The target is the zinc ribbon domain-containing protein from a Candidatus Bathyarchaeota archaeon.

Target sequence: MSSKDLINAYREALNEMLKRYKDVLAEWRSEFDKWKNRAKEEIRRGSIPPLPPIPKVPPISQLSGVRSNVVASRIRDEDLKVIDMLVEAGVFKTRSEAIAYLVSEGIKACRDIIDEVSSTLEEIRRIRRQAEEQIERLREKIRLPEVKAEAGGRICPSCNRDLSNLPEDIRVCPYCGARLSVD

Starting binder sequence: DHRLLRIIAEIAQAKMEQFPGFLRFARKLLSKAPTKEEQEGIIDAVEQFFDQNERSLSILERLANQ

Structure prediction before any mutation:
């Protein structure tokens, strides 16, 4: 199987996952729109119906086999042999130094693509932050009780954002989408 | 094995895992909001969050197919 065939197989699996995620959003959007129509009348009468059921997100395991295999195959025995040869030859002092250098050079070789993804991530984070700021301004205007989980605060382990102003039962970081510790 | 495709997959998964937490947060705010104006503002914020994530998934799809 050629490397082009492996990349195309991964792309097809990724597109299938993206389609499933878009279908989940569309289905929940339809339920949310129906809820809004009912809620308009009930809110005018002083009651708030419960939000629609939280959407079922396809499990990570549906793609994890492909992702796990890709990650595992990134450091193959043949690649380790080259790395060990470079260390033995004195080009690098340690395996870890060689791996760190080669990963850095690989990232440089993919700079155009990585820059595009990084710019897209910044745009996504900005839009998300604007939505959170709108909610926070509304909370300040109506003087809702502040939700503080602990005095030391919470920091998202993936994006290093401060989570101490968010409810303590949040399981997913609203800024980057990383899973948060449950305990 | 293309590194960009892996990054896109991880971003997409993280975004979809974000919805349950945000919706629970919005539900709590909505139940505590004392006025109709505040309730409608929270509903608008949920819709904006939805729109942003739909746009983000479209961007990721385009990047994956370049």
């Amino acid at each position: 199987m050629s490397s082009k065939d492996l990349i195309n197989a991964y792309r097809e699996a990724l597109n299938e996952m993206l389609k499933r995620y878009k279908d989940v959003l569309a289905e929940w959007r339809s339920e949310f729109d129906k809820w809004k129509n009912r809620a308009k009348e009930e809110i005018r009468r002083g009651s708030i119906p419960p939000l629609p059921p939280i959407p079922k997100v396809p499990p990570i395991s549906q793609l994890s086999g492909v992702r796990s295999n890709v990650v595992a195959s990134r450091i193959r025995d043949e690649d380790l042999k080259v790395i060990d040869m470079l260390v033995e030859a004195g080009v690098f002092k340690t395996r870890s130094e060689a791996i760190a250098y080669l990963v850095s050079e690989g990232i440089k070789a993919c700079r155009d693509i990585i820059d595009e993804v990084s710019s897209t991530l910044e745009e996504i984070r900005r839009i998300r932050r604007q939505a959170e700021e709108q909610i926070e301004r509304l909370r300040e205007k109506i003087r809702l009780p502040e939700v503080k989980a602990e005095a030391g605060g919470r920091i998202c382990p993936s994006c290093n954002r401060d989570l101490s102003n968010l409810p303590e039962d949040i399981r997913v970081c609203p800024y980057c989408g990383a899973r948060l510790s449950v305990d | 094995d293309h590194r960009l495709l892996r990054i896109i997959a991880e971003i997409a998964q993280a975004k979809m895992e974000q919805f349950p937490g945000f919706l629970r947060f919005a539900r709590k705010l909505l139940s505590k909001a004392p006025t109709k104006e505040e309730q409608e503002g929270i509903i608008d914020a949920v819709e904006q969050f939805f729109d942003q994530n739909e746009r983000s998934l479209s961007i990721l799809e385009r990047l994956a197919n370049q």

All structures and binding effects described here come from computation, and none has been measured.

## Candidate 1: P20R

The interaction made by the P20R variant is predicted to gain strength over the starting design. In the binder's first helix, Pro20 rests against Ile54 of a target loop. Arg20 keeps that contact, reaches the target's Val57 and hydrogen-bonds to the backbone of its Pro55. Arginine plausibly suits this loop because its long stem can lie on nonpolar residues while its tip finds a free carbonyl. The pose also shifts, trading contacts elsewhere, so the benefit may not be purely local. This design becomes the baseline.

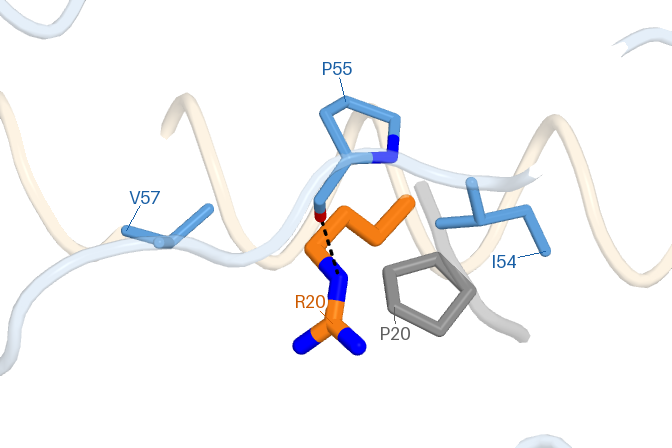
P20R beside target Ile54, Pro55 and Val57, with the old side chain gray, the new one orange and target residues blue. In every panel, a dashed line is a polar contact in that particular model; only those that persist from model to model count as bonds in the text.

## Candidate 2: E61T

In the model, variant E61T behaves as a binder equivalent to the baseline. Glu61, late in the binder's second helix, lies against the target's Leu18 and forms a salt bridge with its Lys22. The shorter, neutral threonine only grazes them, which suggests that this charge pair contributes little. The baseline keeps Glu61.

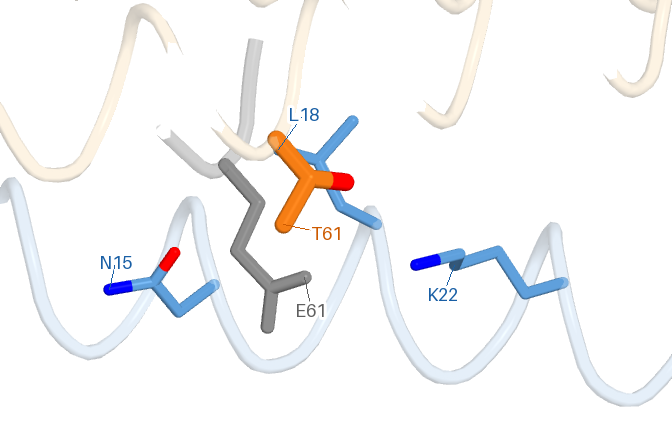
E61T with target Asn15, Leu18 and Lys22.

## Candidate 3: R55N and L63K

Our model estimates that R55N with L63K leaves binding about unchanged. Both sit in the binder's second helix, where position 55 has no lasting target contact with either residue. Position 63 exchanges leucine's contact with target Ile113 for lysine's with Glu116. The charges are complementary, but the lysine simply lies against the glutamate without a salt bridge. Neither mutation is kept.

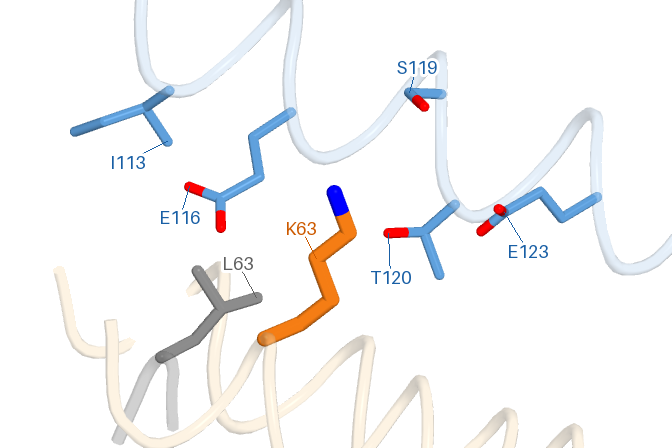
L63K near target Ile113, Glu116 and Thr120.

## Candidate 4: Q18G

For Q18G, predicted affinity stays at the baseline's level. Gln18, in the binder's first helix, only brushes target Ile124, and glycine only brushes target Arg128. Removing so marginal a side chain apparently costs little, even though glycine generally makes helices less stable. The baseline stands.

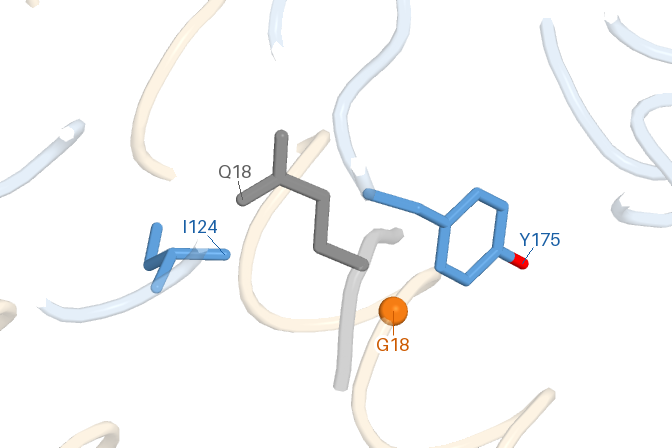
Q18G with target Ile124 and Tyr175.

## Candidate 5: L5F

The L5F variant's modelled interaction keeps the strength of the baseline. Near the binder's N-terminus, Leu5 sits against the target's Tyr10, Arg11 and Leu14. The larger phenylalanine holds these and adds target Ile7, but the pose moves and binder Gln13 loses its hold on target Pro59 and Ile60. Gains and losses may cancel, and Leu5 stays.

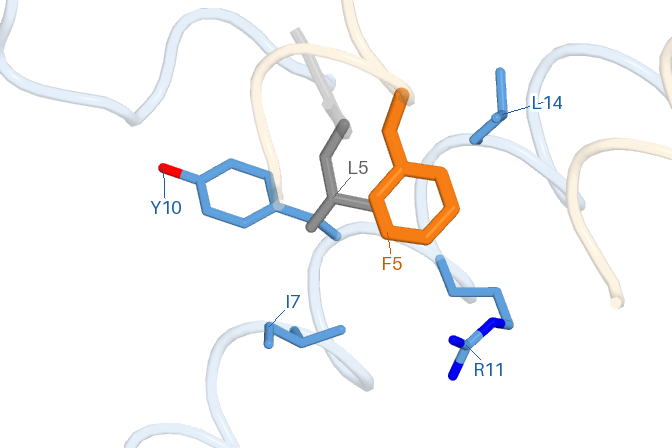
L5F against target Ile7, Tyr10, Arg11 and Leu14.

## Candidate 6: F22H

Variant F22H is predicted to bind about as well as the baseline. Phe22, in the binder's first helix, makes only glancing contact with target Ala131, and the more polar histidine makes no consistent contact. There seems to be little here to lose. The mutation is dropped.

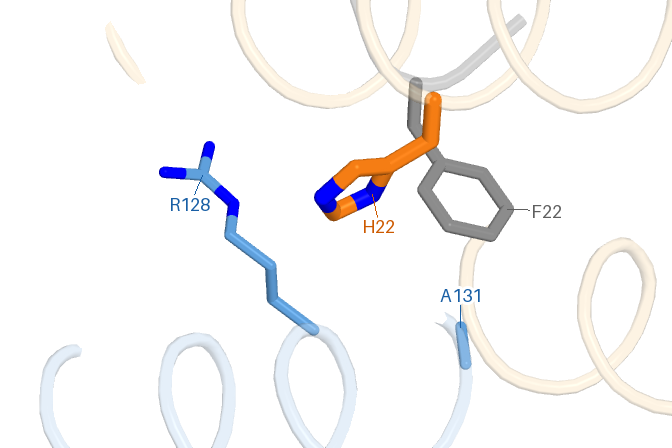
F22H near target Arg128 and Ala131.

## Candidate 7: G41N, I42N and R62L

Our model estimates that G41N, I42N and R62L together diminish binding. None of these second-helix positions steadily touches the target before or after, so their contacts do not explain the result. The pose shifts, and binder Gln39 leaves target Ile48. Replacing a nonpolar isoleucine with asparagine could disturb the binder's own packing, but no single mutation can be blamed. All are discarded.

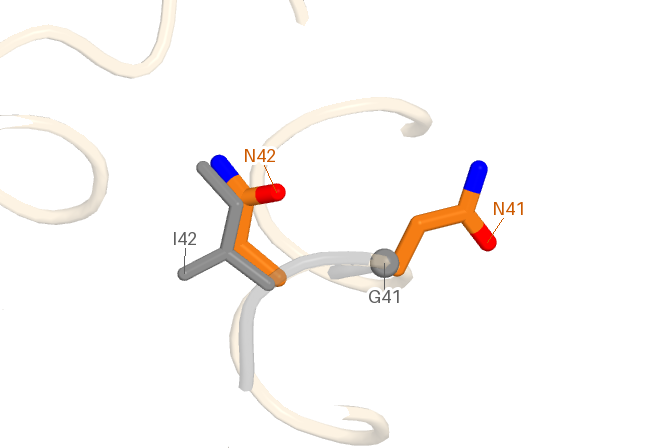
I42N and G41N, with the old binder laid onto the new pose and no target residue close enough to draw.

## Candidate 8: E47W and E61D

With E47W and E61D, predicted affinity falls below the baseline. In the binder's second helix, Glu47 forms salt bridges with target Arg29 and Lys36, though it also lies near the like-charged Asp33. Tryptophan lies against target Arg29, Phe32 and Asp33 but cannot pair charges. The pose moves, and binder Asp51 loses its own bridge to Arg29.

Binder Asp61 keeps the bridge to target Lys22 while leaving Leu18. Since threonine is tolerated at 61, E47W is the likelier cause, although it is not tested alone. Neither mutation is kept.

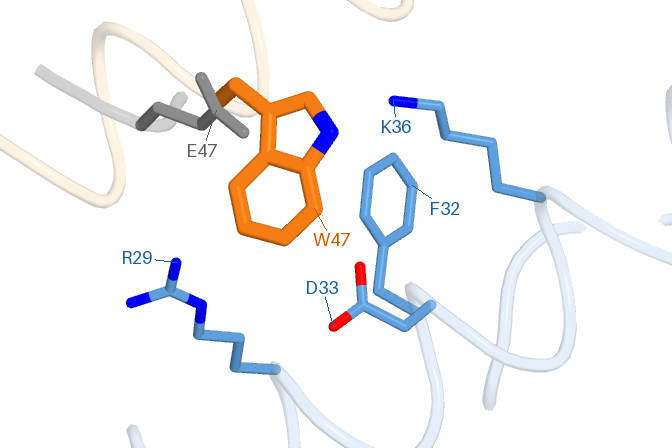
E47W among target Arg29, Phe32, Asp33 and Lys36.

## Candidate 9: R3Y and L30V

The computed interaction of the R3Y and L30V variant stays about as strong as the baseline's. Both lie in the binder's first helix, with position 3 making no steady target contact either way. Leu30 touches target Trp35 and Leu51, whereas the smaller valine touches Ile48 and Leu51. One nonpolar contact replaces another, probably an even exchange. The baseline is unchanged.

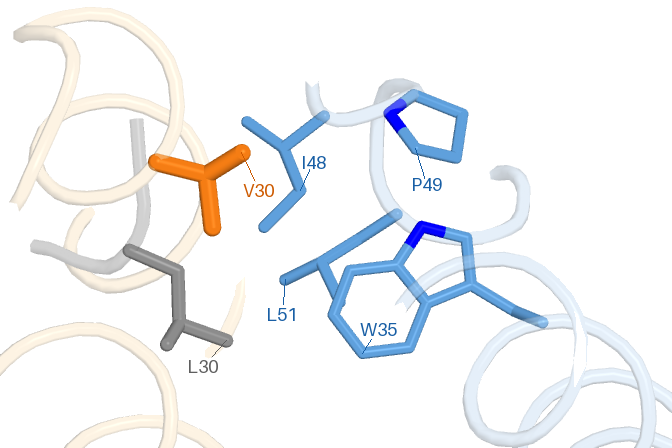
L30V near target Trp35, Ile48 and Leu51.

## Candidate 10: F22L

Variant F22L comes out of the model as a binder on a par with the baseline. Like histidine, leucine at binder position 22 gives up the faint contact with target Ala131, this time with a shift in pose. Aromatic, polar and aliphatic residues all fare alike, so this side chain seems to matter little to the interface. Phe22 remains.

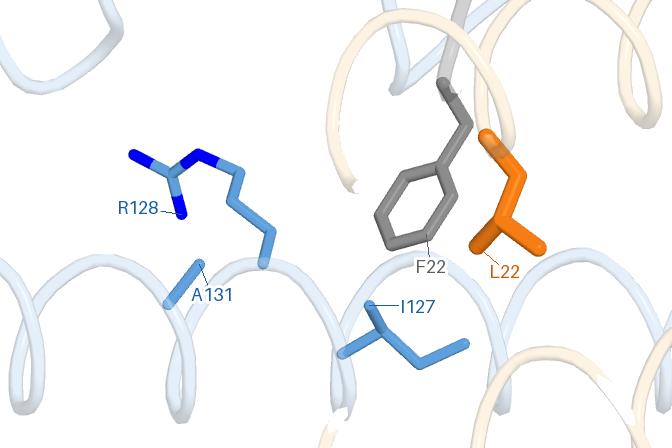
F22L near target Ile127, Arg128 and Ala131.

## Candidate 11: E38R and F50L

Our model estimates that E38R with F50L boosts binding. Early in the binder's second helix, Glu38 touches target Ile142, while Arg38 lies against Lys141, a contact that charge attraction cannot explain. Further along, Leu50 meets the same target residues as Phe50: Leu25, Trp28 and Arg29. Elsewhere, binder Glu54 regains its salt bridge to target Arg29, and binder Leu29 reaches target Leu138.

The smaller leucine may let the helices settle together more comfortably, but the two mutations are not tested separately. Both enter the baseline.

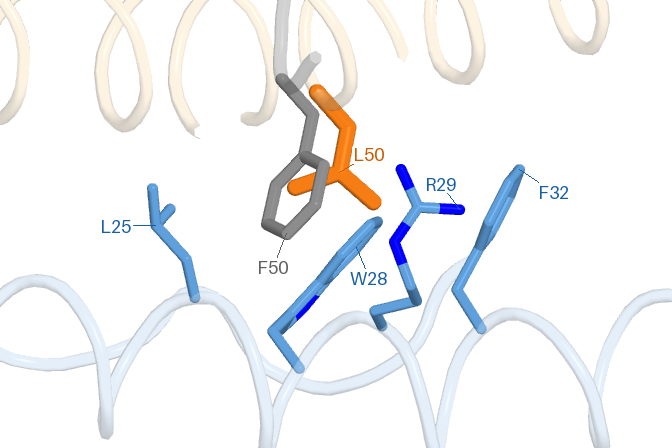
F50L against target Leu25, Trp28, Arg29 and Phe32.

## Candidate 12: Q18D, R38E and E61T

With Q18D, R38E and E61T, the baseline's predicted affinity is retained. Binder Asp18 reaches target Pro174, where glutamine only skims Arg128. Binder Thr61 replaces the salt bridge to target Lys22 with a hydrogen bond. Restoring glutamate at binder position 38 leaves only faint contact with target Lys141 and Ile142. That hints that Leu50 matters more than Arg38 in the preceding gain, though the accompanying mutations could mask a loss. None is adopted.

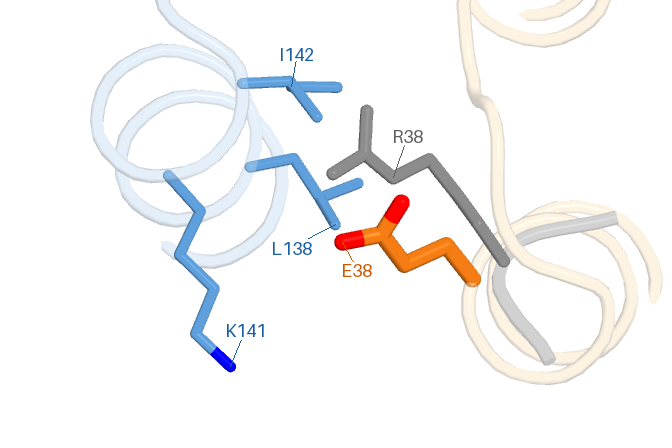
R38E near target Leu138, Lys141 and Ile142.

## Candidate 13: R38Q, L50M and R62L

The R38Q, L50M and R62L variant is predicted to match the baseline in interaction strength. Binder Gln38 adds hydrogen bonds to the backbone of target Lys141 and Ile142. Binder Met50 keeps target Trp28 and Arg29 and trades Leu25 for Phe32, so a flexible nonpolar side chain appears acceptable here. Position 62 still has no regular target contact. Binder Glu47 loses its bridge to target Arg29, perhaps offsetting the new bonds. The baseline stands.

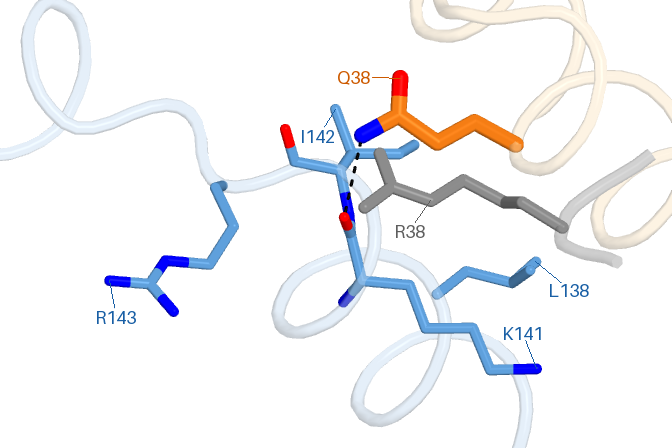
R38Q beside target Leu138, Lys141, Ile142 and Arg143.

## Candidate 14: Q52R

Variant Q52R is modelled as a binder comparable to the baseline. Gln52, midway along the binder's second helix, lightly touches target Ile127 and Gln130. Arginine reaches target Gln134 but brings its positive charge close to the target's Arg137, and binder Arg38 loses target Lys141. Repulsion may cancel the added contact. Gln52 stays.

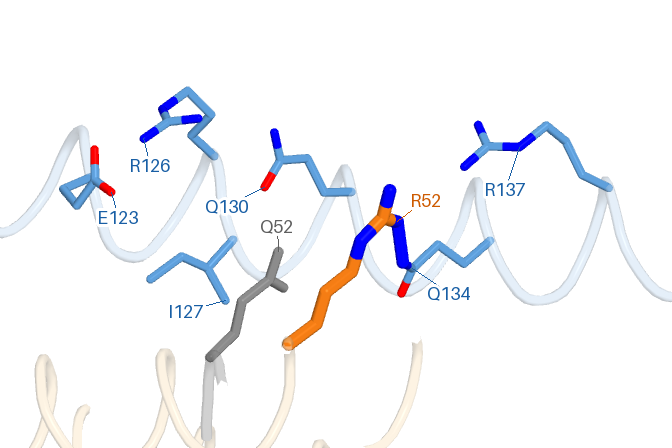
Q52R near target Ile127, Gln130, Gln134 and Arg137.

## Candidate 15: K15L and E17L

Our model estimates that K15L with E17L makes no clear difference to binding. In the binder's first helix, Leu15 loses lysine's slight contact with target Ile127, while Leu17 settles against target Val57, which glutamate only grazes. Extra nonpolar surface at these lightly engaged positions seems to bring no net benefit. Neither mutation is carried forward.

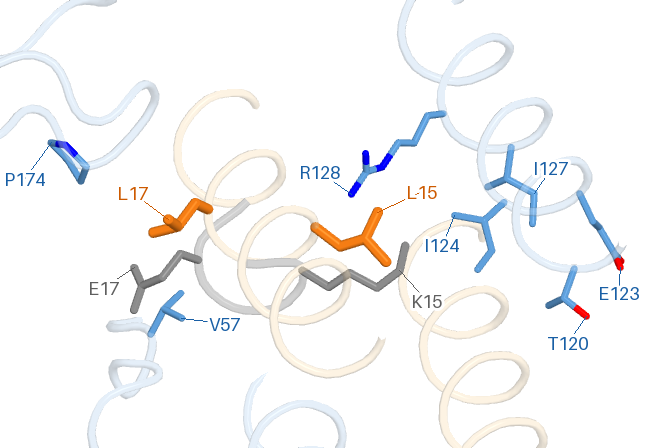
K15L and E17L with target residues including Val57, Ile124 and Ile127.

## Candidate 16: T35S, Q39L and D51N

With T35S, Q39L and D51N, predicted affinity improves over the baseline. Early in the binder's second helix, Gln39 touches only target Ile48, whereas leucine nestles among the target's Trp35, Ala39, Ile43 and Ile48. In the binder's connecting loop, Ser35 skims target Ile43 and Ile48, where threonine has no steady contact. Binder Asn51 holds target Arg29 by a hydrogen bond in place of aspartate's salt bridge.

Covering a nonpolar patch with leucine is the most natural explanation, but it remains an inference because the mutations arrive together. All three join the baseline.

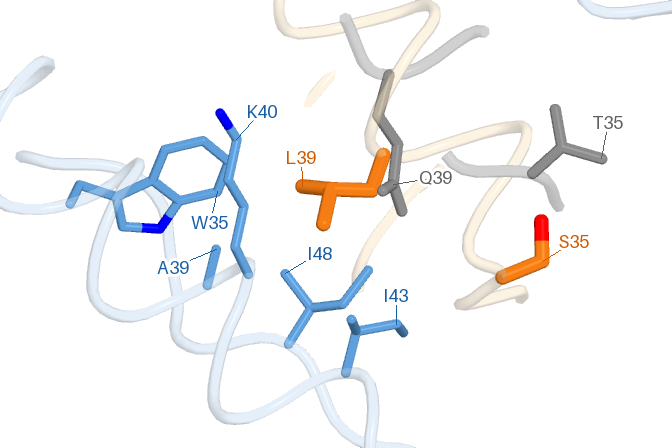
Q39L and T35S beside target Trp35, Ala39, Ile43 and Ile48.

## Candidate 17: L5F and R24I

The predicted interaction of the L5F and R24I variant holds at the baseline's strength. Binder Phe5 again adds target Ile7 to leucine's contacts. In the same helix, Ile24 rests on target Ile54 just as arginine does, suggesting that arginine's stem already supplies the useful nonpolar surface. Neither mutation is kept.

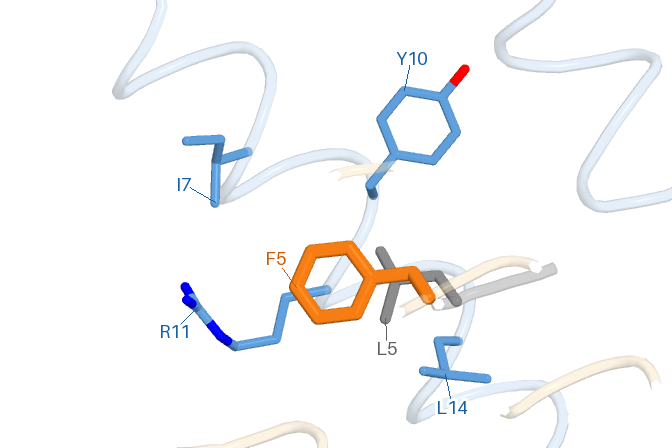
L5F with target Ile7, Tyr10, Arg11 and Leu14.

## Candidate 18: F19Y and S58Y

The F19Y and S58Y variant is predicted to be a weaker binder than the baseline. In the binder's first helix, Tyr19 touches target Leu25 and Trp28, as phenylalanine does. In the second, Tyr58 loses serine's faint contact with target Lys22. These contacts do not readily explain the decline. Tyr19 may place a polar hydroxyl in nonpolar surroundings, but its effect is not isolated. Both mutations are discarded.

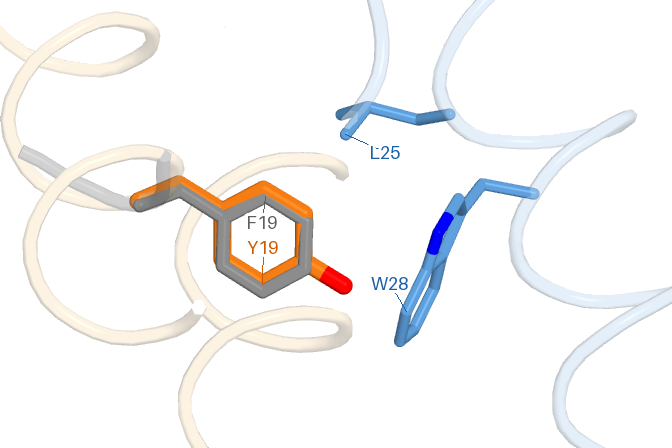
F19Y against target Leu25 and Trp28, with the old binder laid onto the new pose.

## The final design

The best design is candidate 16, carrying P20R, T35S, E38R, Q39L, F50L and D51N. It is predicted to bind far better than the starting design, and its interface is modelled with confidence.

Final sequence: DHRLLRIIAEIAQAKMEQFRGFLRFARKLLSKAPSKERLEGIIDAVEQFLNQNERSLSILERLANQ

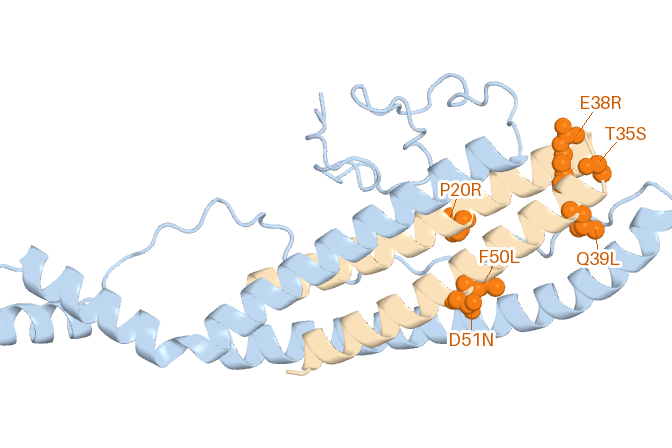
The final complex, with the target pale blue, the binder pale orange and side chains that differ from the start as orange spheres.

## What this target wants

The predictions favor nonpolar side chains along the target helix bearing Tyr21, Leu25, Trp28, Phe32 and Trp35. Binder Met16, Phe19, Leu23, Ile43, Val46 and Leu50 cover this stretch, although most are never varied. Leucine at binder position 50 and leucine at 39, facing the target's Trp35, Ile43 and Ile48, each belong to an improved combination. Binder Leu5 covers target Tyr10 and Leu14, with no predicted gain from a larger ring.

The target's loop from Ile54 to Val57 favors a long side chain that can also bond to its backbone. Binder Arg20 does this, and is the only mutation predicted to help on its own. Target Arg29 and Lys36 appear best served by acidic or polar partners, here binder Glu47, Asn51 and Glu54.

The predictions caution against tryptophan at binder position 47, asparagines at 41 and 42, and tyrosines at 19 and 58, though each is seen only alongside other mutations. Binder positions 18, 22, 38 and 61 accept varied residues with little predicted effect, and an added contact often brings no predicted gain.